The starting design is an antibody Fv directed at an iron-sulfur cluster-binding protein from Dehalococcoides.

Target sequence: MQSNNQTPAPRHNPGDFIPVINTSKCEGDGECTVACPNGVFEIYKLSAEEKSQLPFFARLKVSAHGSKQARLVHPERCEGCGTCVSACHEKAIKLKRTQNSG

Starting design: VH: QVQLQQSGPRLVRPSQTLSLTCAISGDSLKARFVQWSWIRQSPSRGLEWLGRTYVLYGNWDDYAVSVKSRITVNPDTSRNQFTLQLNSVTPEDTALYYCARLYRKRGGPGFFFDYWGQGTLVTVSS VL: QSALTQPASVSGSPGQSITISCTGTSSDVGYPDYVSWYQQHPDKAPKVLLYEVSKRPSGVSSRFSGSKSGNTASLTISGLQAEDQADYHCSSEDDNYQFVFGGGTKLTVL

Predicted starting complex, target first:
């Protein structure tokens, strides 16, 4: 194992994995958009209507961070590299294997 | 104060490889919210983005479609610099080359080029 | 060909305001919400003036302002000064995460 070298994260076929964002943890700071090689994420500002549909505590947290959230805009481009998981300090992102690989 | 200092040869013959270096001071290649990019400028094409590299929570490169088959951008974190290599050059690659920091402000929706190197005019001719 | 269209030149007199347009296609992700503007004096590297359509980095004069309508972003320079004579470029990301620049606009201060 070469722990001192920056080995590129593995890339899988698009569609084998999809990122899942926990909206209750997401603070919308944008590190996932910087870390993703394929433009899977964007940061956007929730409308008042969108905020009203969140659970109470999630609504408070979102408002405290300027109503910004990450969302998937190109999930089909995800190559399963995990860079977004590593970049998210709030641990709001995980990769889920899709069921279509059969 | 972030500064990008470029170096490399200014004359390259056709079919050879163009190679330029961008040394960073006042920041780190592994800073948060940044990527590192090369851009060129010519009278016929104006400003043209060539590619970028990212090294903090992963290690990947992304290249403009027009040059993807010929370009490599290599980060060197130990020297805090990154290089451009463009293979098989022709006179059409004659341009003023810049390195630039690509930055996304925390919470912002888009990237912009906030710091630029001084520029290196590269002439490709026999 | 650039996906972002700018006028080749504009001119104005000291003290006046001018506007430079940057028009893209409707297919760009986030355009014009991702538009940034750069000022370039002769023999100098570009310098960022605006990002995210209308936001100014620290140290950029409030005489520079930005706006958008539909697929067109605009840079407005108020109170023109001789030192504003320069080239101005817009930039954005397209749908394929390629960065694109406008063809540039030469501003002449008369």
């Amino acid at each position: 194992m070469q722990s001192n070298n920056q080995t590129p994260a593995p890339r899988h076929n698009p569609g084998d994995f999809i990122p899942v964002i926990n909206t209750s943890k997401c603070e919308g700071d944008g590190e996932c958009t910087v870390a993703c090689p394929n433009g899977v994420f964007e940061i956007y500002k929730l409308s008042a209507e969108e905020k009203s549909q969140l659970p109470f505590f999630a609504r408070l947290k979102v408002s405290a961070h300027g109503s910004k959230q990450a969302r998937l805009v190109h999930p089909e481009r995800c190559e399963g590299c995990g860079t977004c998981v590593s970049a998210c300090h709030e641990k709001a992102i995980k990769l889920k294997r899709t069921q279509n690989s059969g | 104060q972030v500064q990008l200092q470029q170096s490399g040869p200014r004359l390259v013959r056709p079919s050879q490889t163009l190679s330029l270096t961008c040394a960073i001071s006042g920041d780190s290649l592994k800073a948060r919210f940044v990527q590192w990019s090369w851009i060129r400028q010519s009278p016929s094409r104006g400003l043209e983005w060539l590619g970028r590299t990212y090294v903090l929570y992963g290690n990947w490169d992304d290249y403009a479609v027009s040059v993807k088959s010929r370009i490599t951008v290599n980060p060197d974190t130990s020297r805090n610099q990154f290089t451009l290599q463009l293979n098989s050059v022709t006179p059409e690659d004659t341009a003023l080359y810049y390195c630039a920091r690509l930055y996304r402000k925390r919470g912002g929706p888009g990237f912009f080029f906030d710091y630029w190197g001084q520029g290196t005019l590269v002439t490709v001719s026999s | 060909q650039s996906a972002l269209t700018q006028p080749a030149s504009v001119s104005g007199s000291p003290g006046q305001s001018i506007t430079i347009s940057c028009t893209g296609t409707s297919s760009d992700v986030g355009y014009p919400d991702y538009v940034s503007w750069y000022q370039q004096h002769p023999d100098k590297a570009p310098k960022v003036l605006l990002y995210e359509v209308s936001k100014r980095p620290s140290g950029v004069s409030s005489r520079f302002s930005g706006s958008k309508s539909g697929n067109t972003a605009s840079l407005t320079i108020s109170g023109l000064q001789a030192e504003d004579q320069a080239d101005y470029h817009c930039s954005s990301e397209d749908d394929n995460y390629q960065f694109v620049f406008g063809g540039g606009t030469k501003l002449t201060v008369l």

Binder residues are labelled heavy or light and numbered sequentially along each chain. All three heavy CDR loops gather around the target's stretch from Asp29 to Pro37, which offers acidic side chains and a short helix bearing Val34 and Ala35. CDR-L3 reaches target Gly39, His74 and Arg77.

Every structure and binding outcome here is computed, and none is measured. Each candidate is made from, and compared with, the best design so far, called the template.

## Candidate 1

The edit is heavy tyrosine 54 to isoleucine, in CDR-H2, where the ring rests on target Val34 and Ala35. Taken on its own, it appears to strongly disfavor predicted binding. No reliable pose emerges; a short, branched side chain probably cannot cover the helix as the ring does.

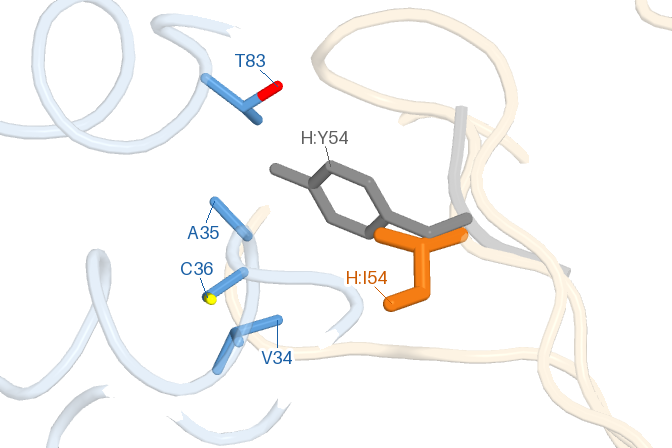
Heavy tyrosine 54 (gray) to isoleucine (orange), overlaid on the template's pose, with target Val34, Ala35, Cys36 and Thr83 in blue. Only one of the repeated predictions is pictured each time, with dashes for its possible hydrogen bonds; only those that persist from model to model count as bonds in the text.

## Candidate 2

Heavy arginine 106 to lysine changes a CDR-H3 residue that lies against target Asp29 and forms a salt bridge with it. With this edit present, the binder's hold is expected to loosen. The pose is uncertain, but since the charge is kept, arginine's reach or broad guanidinium group may matter.

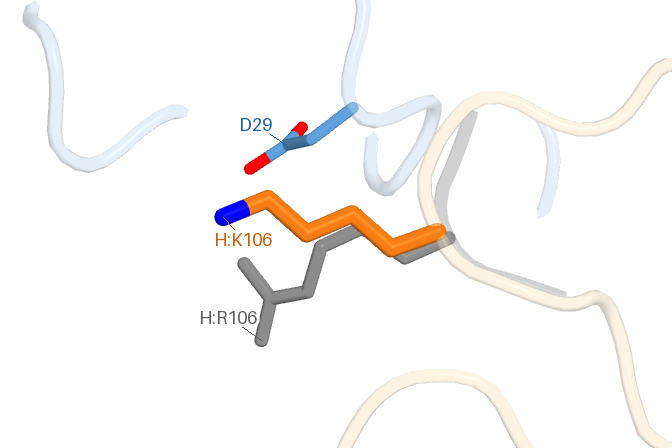
Heavy arginine 106 to lysine, beside target Asp29.

## Candidate 3

Heavy glycine 108 to serine adds a side chain where CDR-H3 only grazes target Ile43. The computed verdict is greatly reduced binding. There is no dependable pose, and so faint a contact does not explain the loss. The loop may need a backbone shape that glycine adopts most easily.

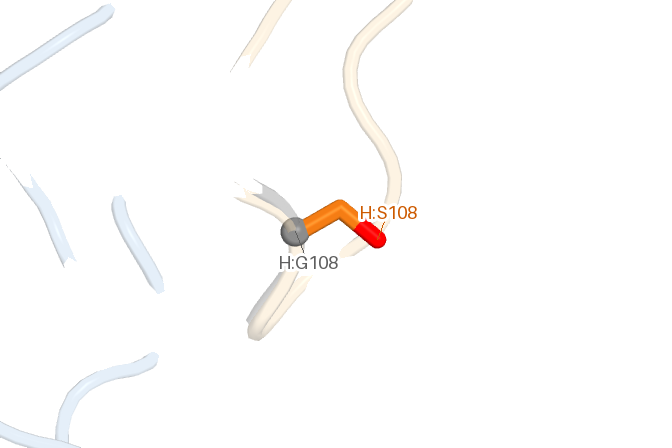
Heavy glycine 108 to serine on the template's pose, with no target residue near enough to draw.

## Candidate 4

The edit is heavy tryptophan 60 to phenylalanine, in CDR-H2. The tryptophan covers target Ala35, Cys36 and Pro37 and hydrogen-bonds to the Ala35 backbone. If the binder undergoes this edit, its complex is predicted to form far less readily. It cannot be placed with confidence. Phenylalanine is smaller and lacks the indole NH, so aromatic character alone seems insufficient.

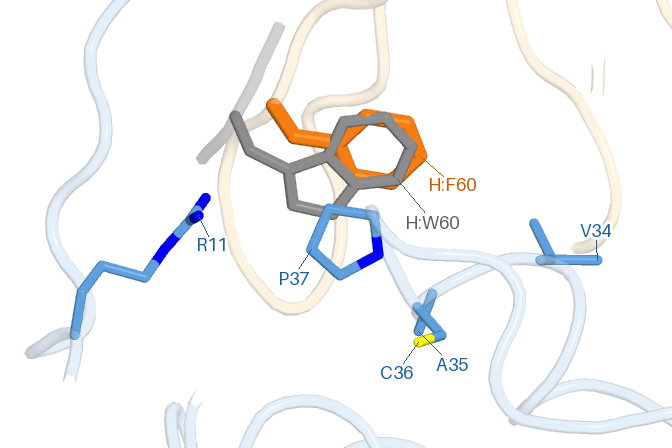
Heavy tryptophan 60 to phenylalanine, with target Arg11 and Val34 through Pro37.

## Candidate 5

Heavy glutamine 35 to methionine replaces a CDR-H1 amide that hydrogen-bonds to the backbone of target Val34. The edit sharply weakens predicted binding and leaves the pose unresolved. Methionine is similar in size but cannot donate that bond, which is the likely cost.

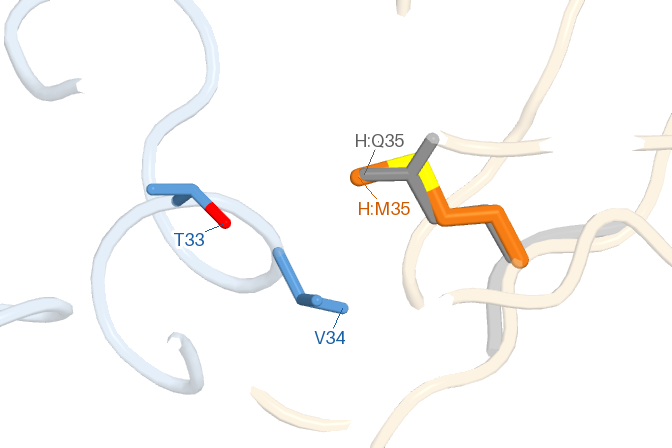
Heavy glutamine 35 to methionine on the template's pose, near target Thr33 and Val34.

## Candidate 6

This candidate pairs heavy glutamine 35 to phenylalanine with heavy tyrosine 57 to leucine. The glutamine bonds to the target's Val34 backbone, while the CDR-H2 tyrosine leans on target Ser86 and Ala87 and hydrogen-bonds to His89. Taken together, the edits appear to strongly disfavor modelled binding. No trustworthy pose results. Both remove a hydrogen-bonding group, and either could be responsible.

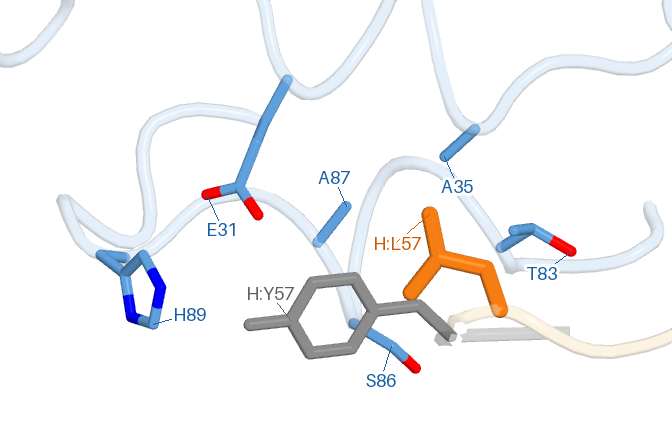
Heavy tyrosine 57 to leucine on the template's pose, near target Glu31, Ser86, Ala87 and His89.

## Candidate 7

Heavy glycine 58 to aspartate alters a CDR-H2 position that just brushes target Thr83. Provided the aspartate is present, the binder's hold is predicted to loosen greatly. The pose is unsettled, and the contacts offer no explanation. Added bulk, negative charge or lost backbone freedom could each disturb this loop.

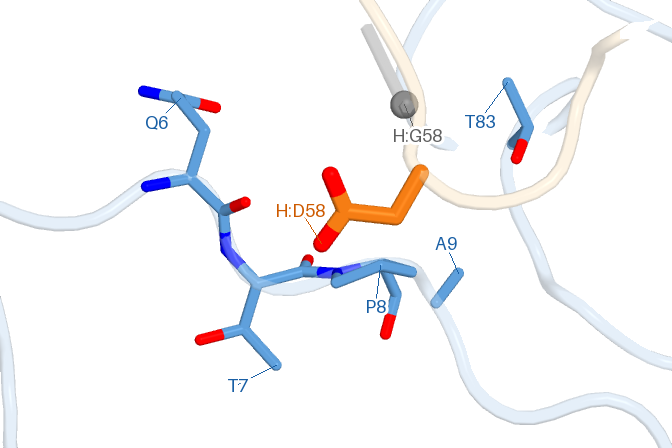
Heavy glycine 58 to aspartate on the template's pose, with target Gln6 through Ala9 and Thr83.

## Candidate 8

Heavy tyrosine 54 to leucine exchanges the ring over target Val34 and Ala35 for an aliphatic side chain. The predicted verdict is much reduced binding, with no reliable pose. Leucine branches differently from isoleucine yet fares similarly, suggesting that the missing phenol ring matters more than the branch point.

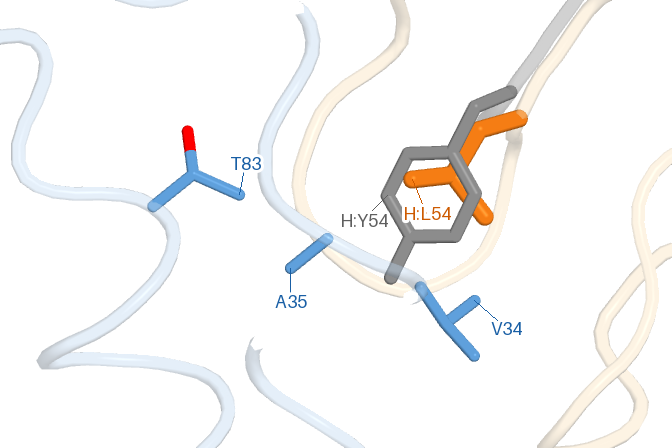
Heavy tyrosine 54 to leucine, with target Val34, Ala35 and Thr83.

## Candidate 9

The edit is heavy arginine 104 to lysine, in CDR-H3. The arginine hydrogen-bonds to target Thr33 and lies along Thr33 and Val34. If the binder undergoes this edit, its complex is expected to form more readily. Lysine makes the same contacts, so they do not explain the gain; its slimmer tip may fit more easily beside the helix. This candidate becomes the template.

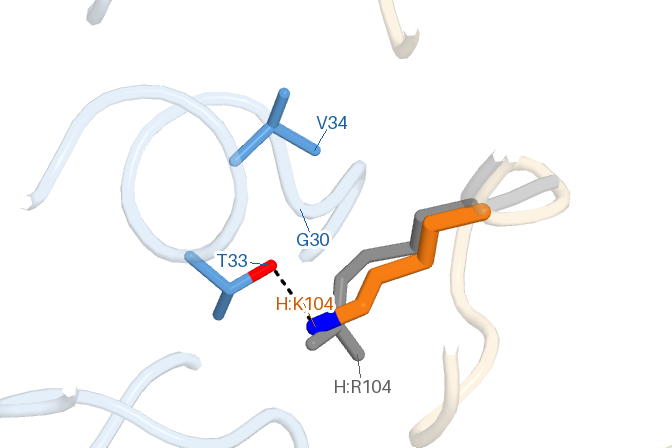
Heavy arginine 104 to lysine, with target Gly30, Thr33 and Val34.

## Candidate 10

Heavy phenylalanine 33 to asparagine comes with heavy tryptophan 60 to methionine. The CDR-H1 phenylalanine sits against target Asp29 and Glu31, and the tryptophan spans target Ala35 to Pro37. The pair greatly weakens computed binding, and no clear pose remains. Losing two broad aromatic surfaces is a plausible cause, though their shares cannot be separated.

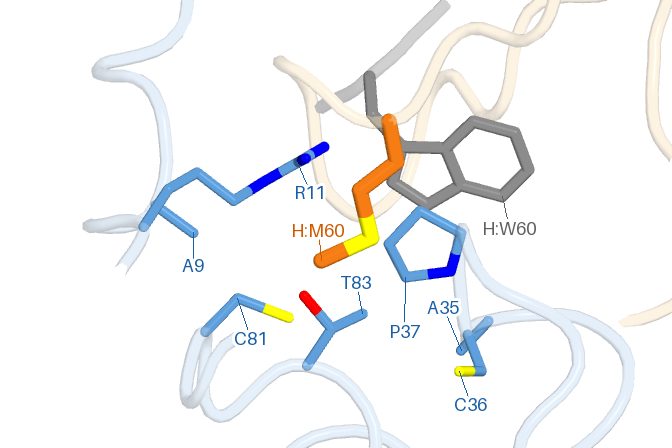
Heavy tryptophan 60 to methionine on the template's pose, near target Arg11, Ala35, Cys36 and Pro37.

## Candidate 11

Heavy tyrosine 54 to leucine returns, now alongside heavy Lys104, in a template whose ring still meets target Val34 and Ala35. Taken on its own, the edit appears to heavily disfavor predicted binding. The pose is again uncertain, and the preference for tyrosine seems to hold with either residue at heavy position 104.

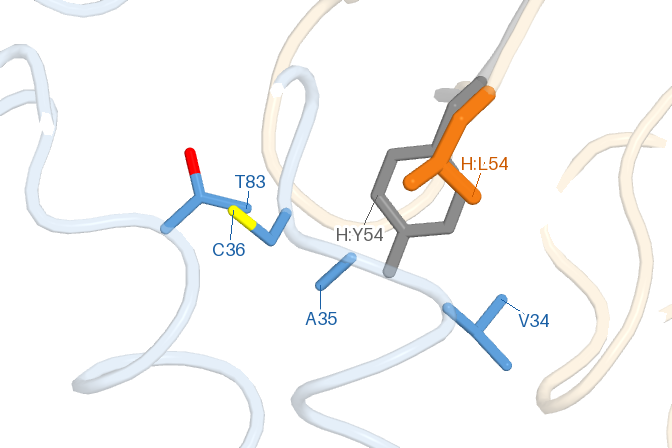
Heavy tyrosine 54 to leucine on the template's pose, with target Val34, Ala35, Cys36 and Thr83.

## Candidate 12

Heavy tyrosine 54 to leucine joins heavy tryptophan 60 to phenylalanine, changing the CDR-H2 rings that together cover target Val34 through Pro37. Provided both edits are present, the binder's hold is expected to loosen severely. No convincing pose appears. Each edit is unfavorable alone, and nothing suggests that one makes up for the other.

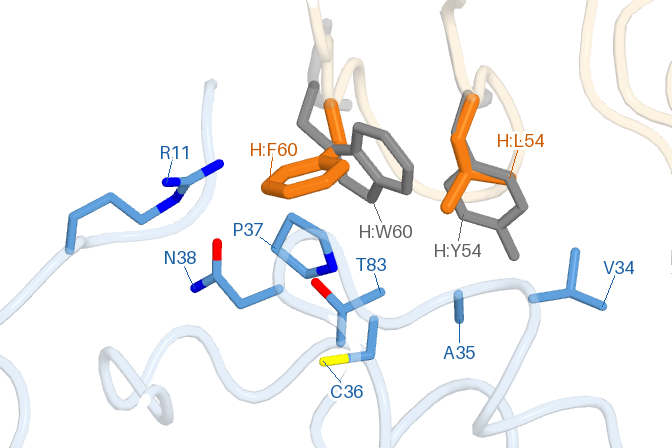
Heavy tryptophan 60 to phenylalanine and tyrosine 54 to leucine on the template's pose, along target Val34 through Asn38.

## Candidate 13

Heavy arginine 106 to tyrosine puts a neutral ring in place of a salt-bridge partner of target Asp29. The modelled verdict is reduced binding. Tyrosine still touches Asp29, without the charge pairing. Elsewhere, target Glu31 gains hydrogen bonds with heavy Tyr54 and the heavy Phe33 backbone, plus contact with heavy Tyr57. These apparently do not offset the loss of arginine.

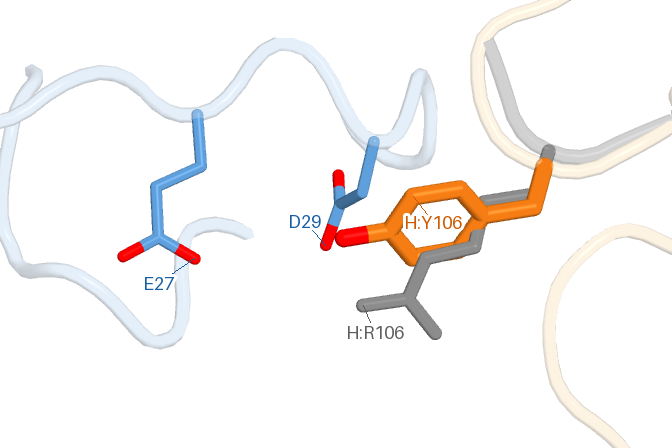
Heavy arginine 106 to tyrosine, with target Glu27 and Asp29.

## Candidate 14

The edits are heavy tyrosine 54 to valine and heavy asparagine 59 to leucine, both in CDR-H2. The tyrosine covers target Val34 and Ala35; the asparagine touches target Gln6 and hydrogen-bonds to the backbone of Gln6 and Thr7. With both, the complex is predicted to form much less readily, and its arrangement is unclear. Valine fits the pattern of aliphatic replacements for this ring, but the lost amide may also contribute.

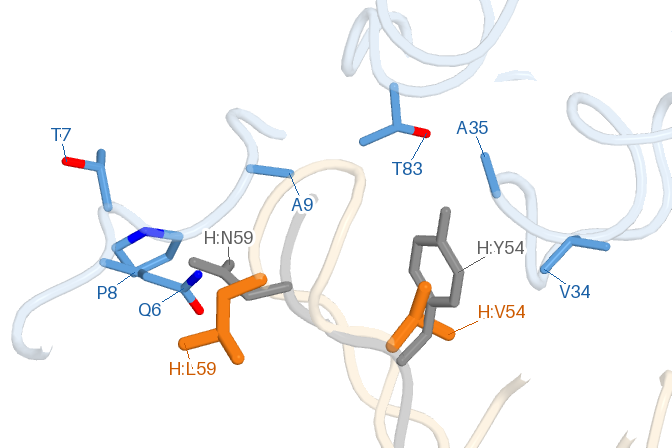
Heavy asparagine 59 to leucine and tyrosine 54 to valine, near target Gln6 through Ala9, Val34 and Ala35.

## Candidate 15

Heavy arginine 32 to asparagine accompanies heavy glycine 107 to histidine. The CDR-H1 arginine forms salt bridges with target Asp29 and Glu31. In CDR-H3, the glycine's backbone hydrogen-bonds to target Lys68 and the Asp29 backbone. The pair sharply weakens predicted binding, leaving no dependable pose. Lost charge pairing, crowding of a close backbone approach, or both may be at work.

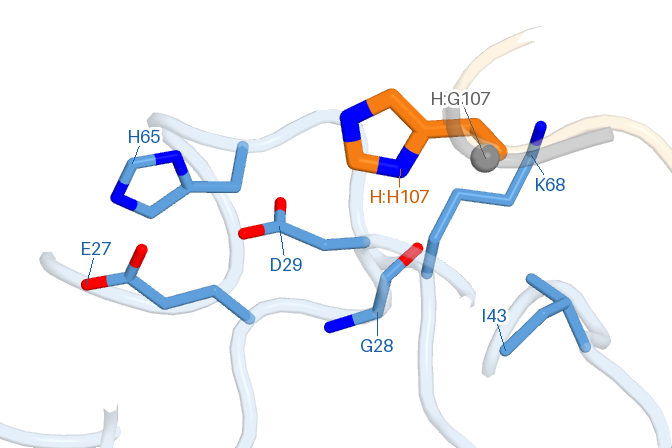
Heavy glycine 107 to histidine, near target Gly28, Asp29, Ile43 and Lys68.

## Candidate 16

Heavy arginine 106 to lysine is combined with light proline 32 to arginine. The heavy arginine pairs with target Asp29, while the CDR-L1 proline has no steady contact. Taken together, the edits appear to favor predicted binding.

Heavy Lys106 touches Asp29 without a salt bridge, light Arg32 forms one with target Glu42, and light Tyr31 gains a hydrogen bond to target His74. Because the lysine alone is unfavorable in the starting design, the new light-chain contacts plausibly supply the gain, but the light edit is never tested alone. Both edits enter the template.

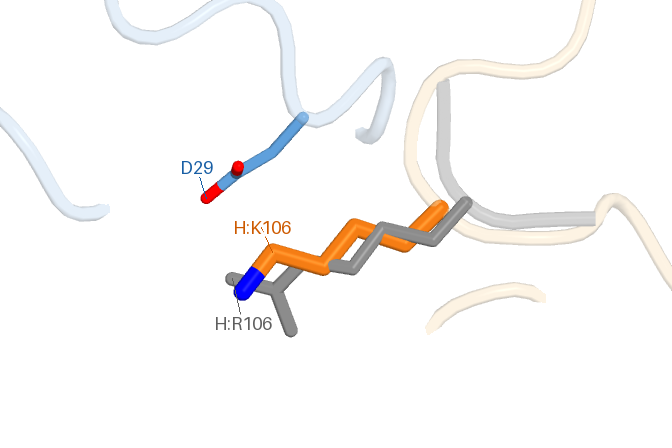
Heavy arginine 106 to lysine, next to target Asp29.

## Candidate 17

Light tyrosine 97 to arginine changes a CDR-L3 residue that rests on target Gly39 and hydrogen-bonds to its backbone. Provided this edit is present, the binder's hold is predicted to tighten. Arginine lies along target Asn38 and Gly39 and bonds instead to the Pro37 backbone. Its long, flexible side chain may reach this loop's carbonyl oxygen more comfortably. The edit is carried forward.

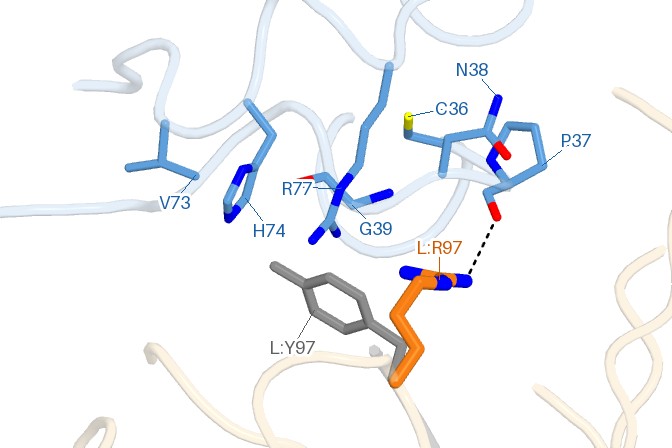
Light tyrosine 97 to arginine, near target Pro37, Asn38, Gly39, His74 and Arg77.

## The resulting design

Candidate 17 is the best overall, with predicted binding far better than the start. It carries heavy arginine 104 to lysine, heavy arginine 106 to lysine, light proline 32 to arginine and light tyrosine 97 to arginine, and its interface is modelled with confidence.

Final design: VH: QVQLQQSGPRLVRPSQTLSLTCAISGDSLKARFVQWSWIRQSPSRGLEWLGRTYVLYGNWDDYAVSVKSRITVNPDTSRNQFTLQLNSVTPEDTALYYCARLYKKKGGPGFFFDYWGQGTLVTVSS VL: QSALTQPASVSGSPGQSITISCTGTSSDVGYRDYVSWYQQHPDKAPKVLLYEVSKRPSGVSSRFSGSKSGNTASLTISGLQAEDQADYHCSSEDDNRQFVFGGGTKLTVL

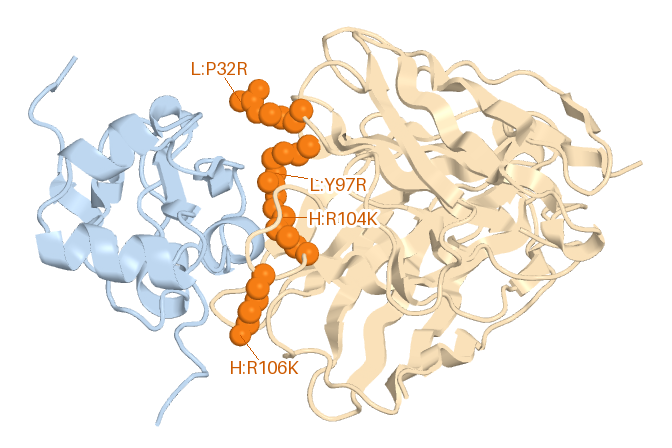
The whole final complex, with the target pale blue, the binder pale orange and side chains that differ from the start as orange spheres.

## What the target wants

The predictions favor large aromatics over target Val34 to Pro37: tyrosine at heavy 54 and tryptophan at heavy 60. They also favor hydrogen-bond donors along this stretch, with heavy Gln35, heavy Trp60 and light Arg97 meeting the target backbone, and heavy Lys104 meeting Thr33. Heavy Phe33, Tyr57 and Phe111 add aromatic contact, although none is tested alone.

Around this core, the favored design matches acids with arginines, heavy Arg32 to target Glu31 and light Arg32 to target Glu42, while the heavy Gly107 backbone holds target Asp29 and Lys68. Positive charge needs a suitable partner, and light Lys55 sits near target Lys68, a possible repulsion that is untested. At heavy 106, single edits favor arginine, and lysine advances only alongside light Arg32.

The predictions argue against aliphatic residues at heavy 54, smaller side chains at heavy 60 and nonpolar ones at heavy 35. They also favor keeping the glycines at heavy 58 and 108, even though these make little contact with the target.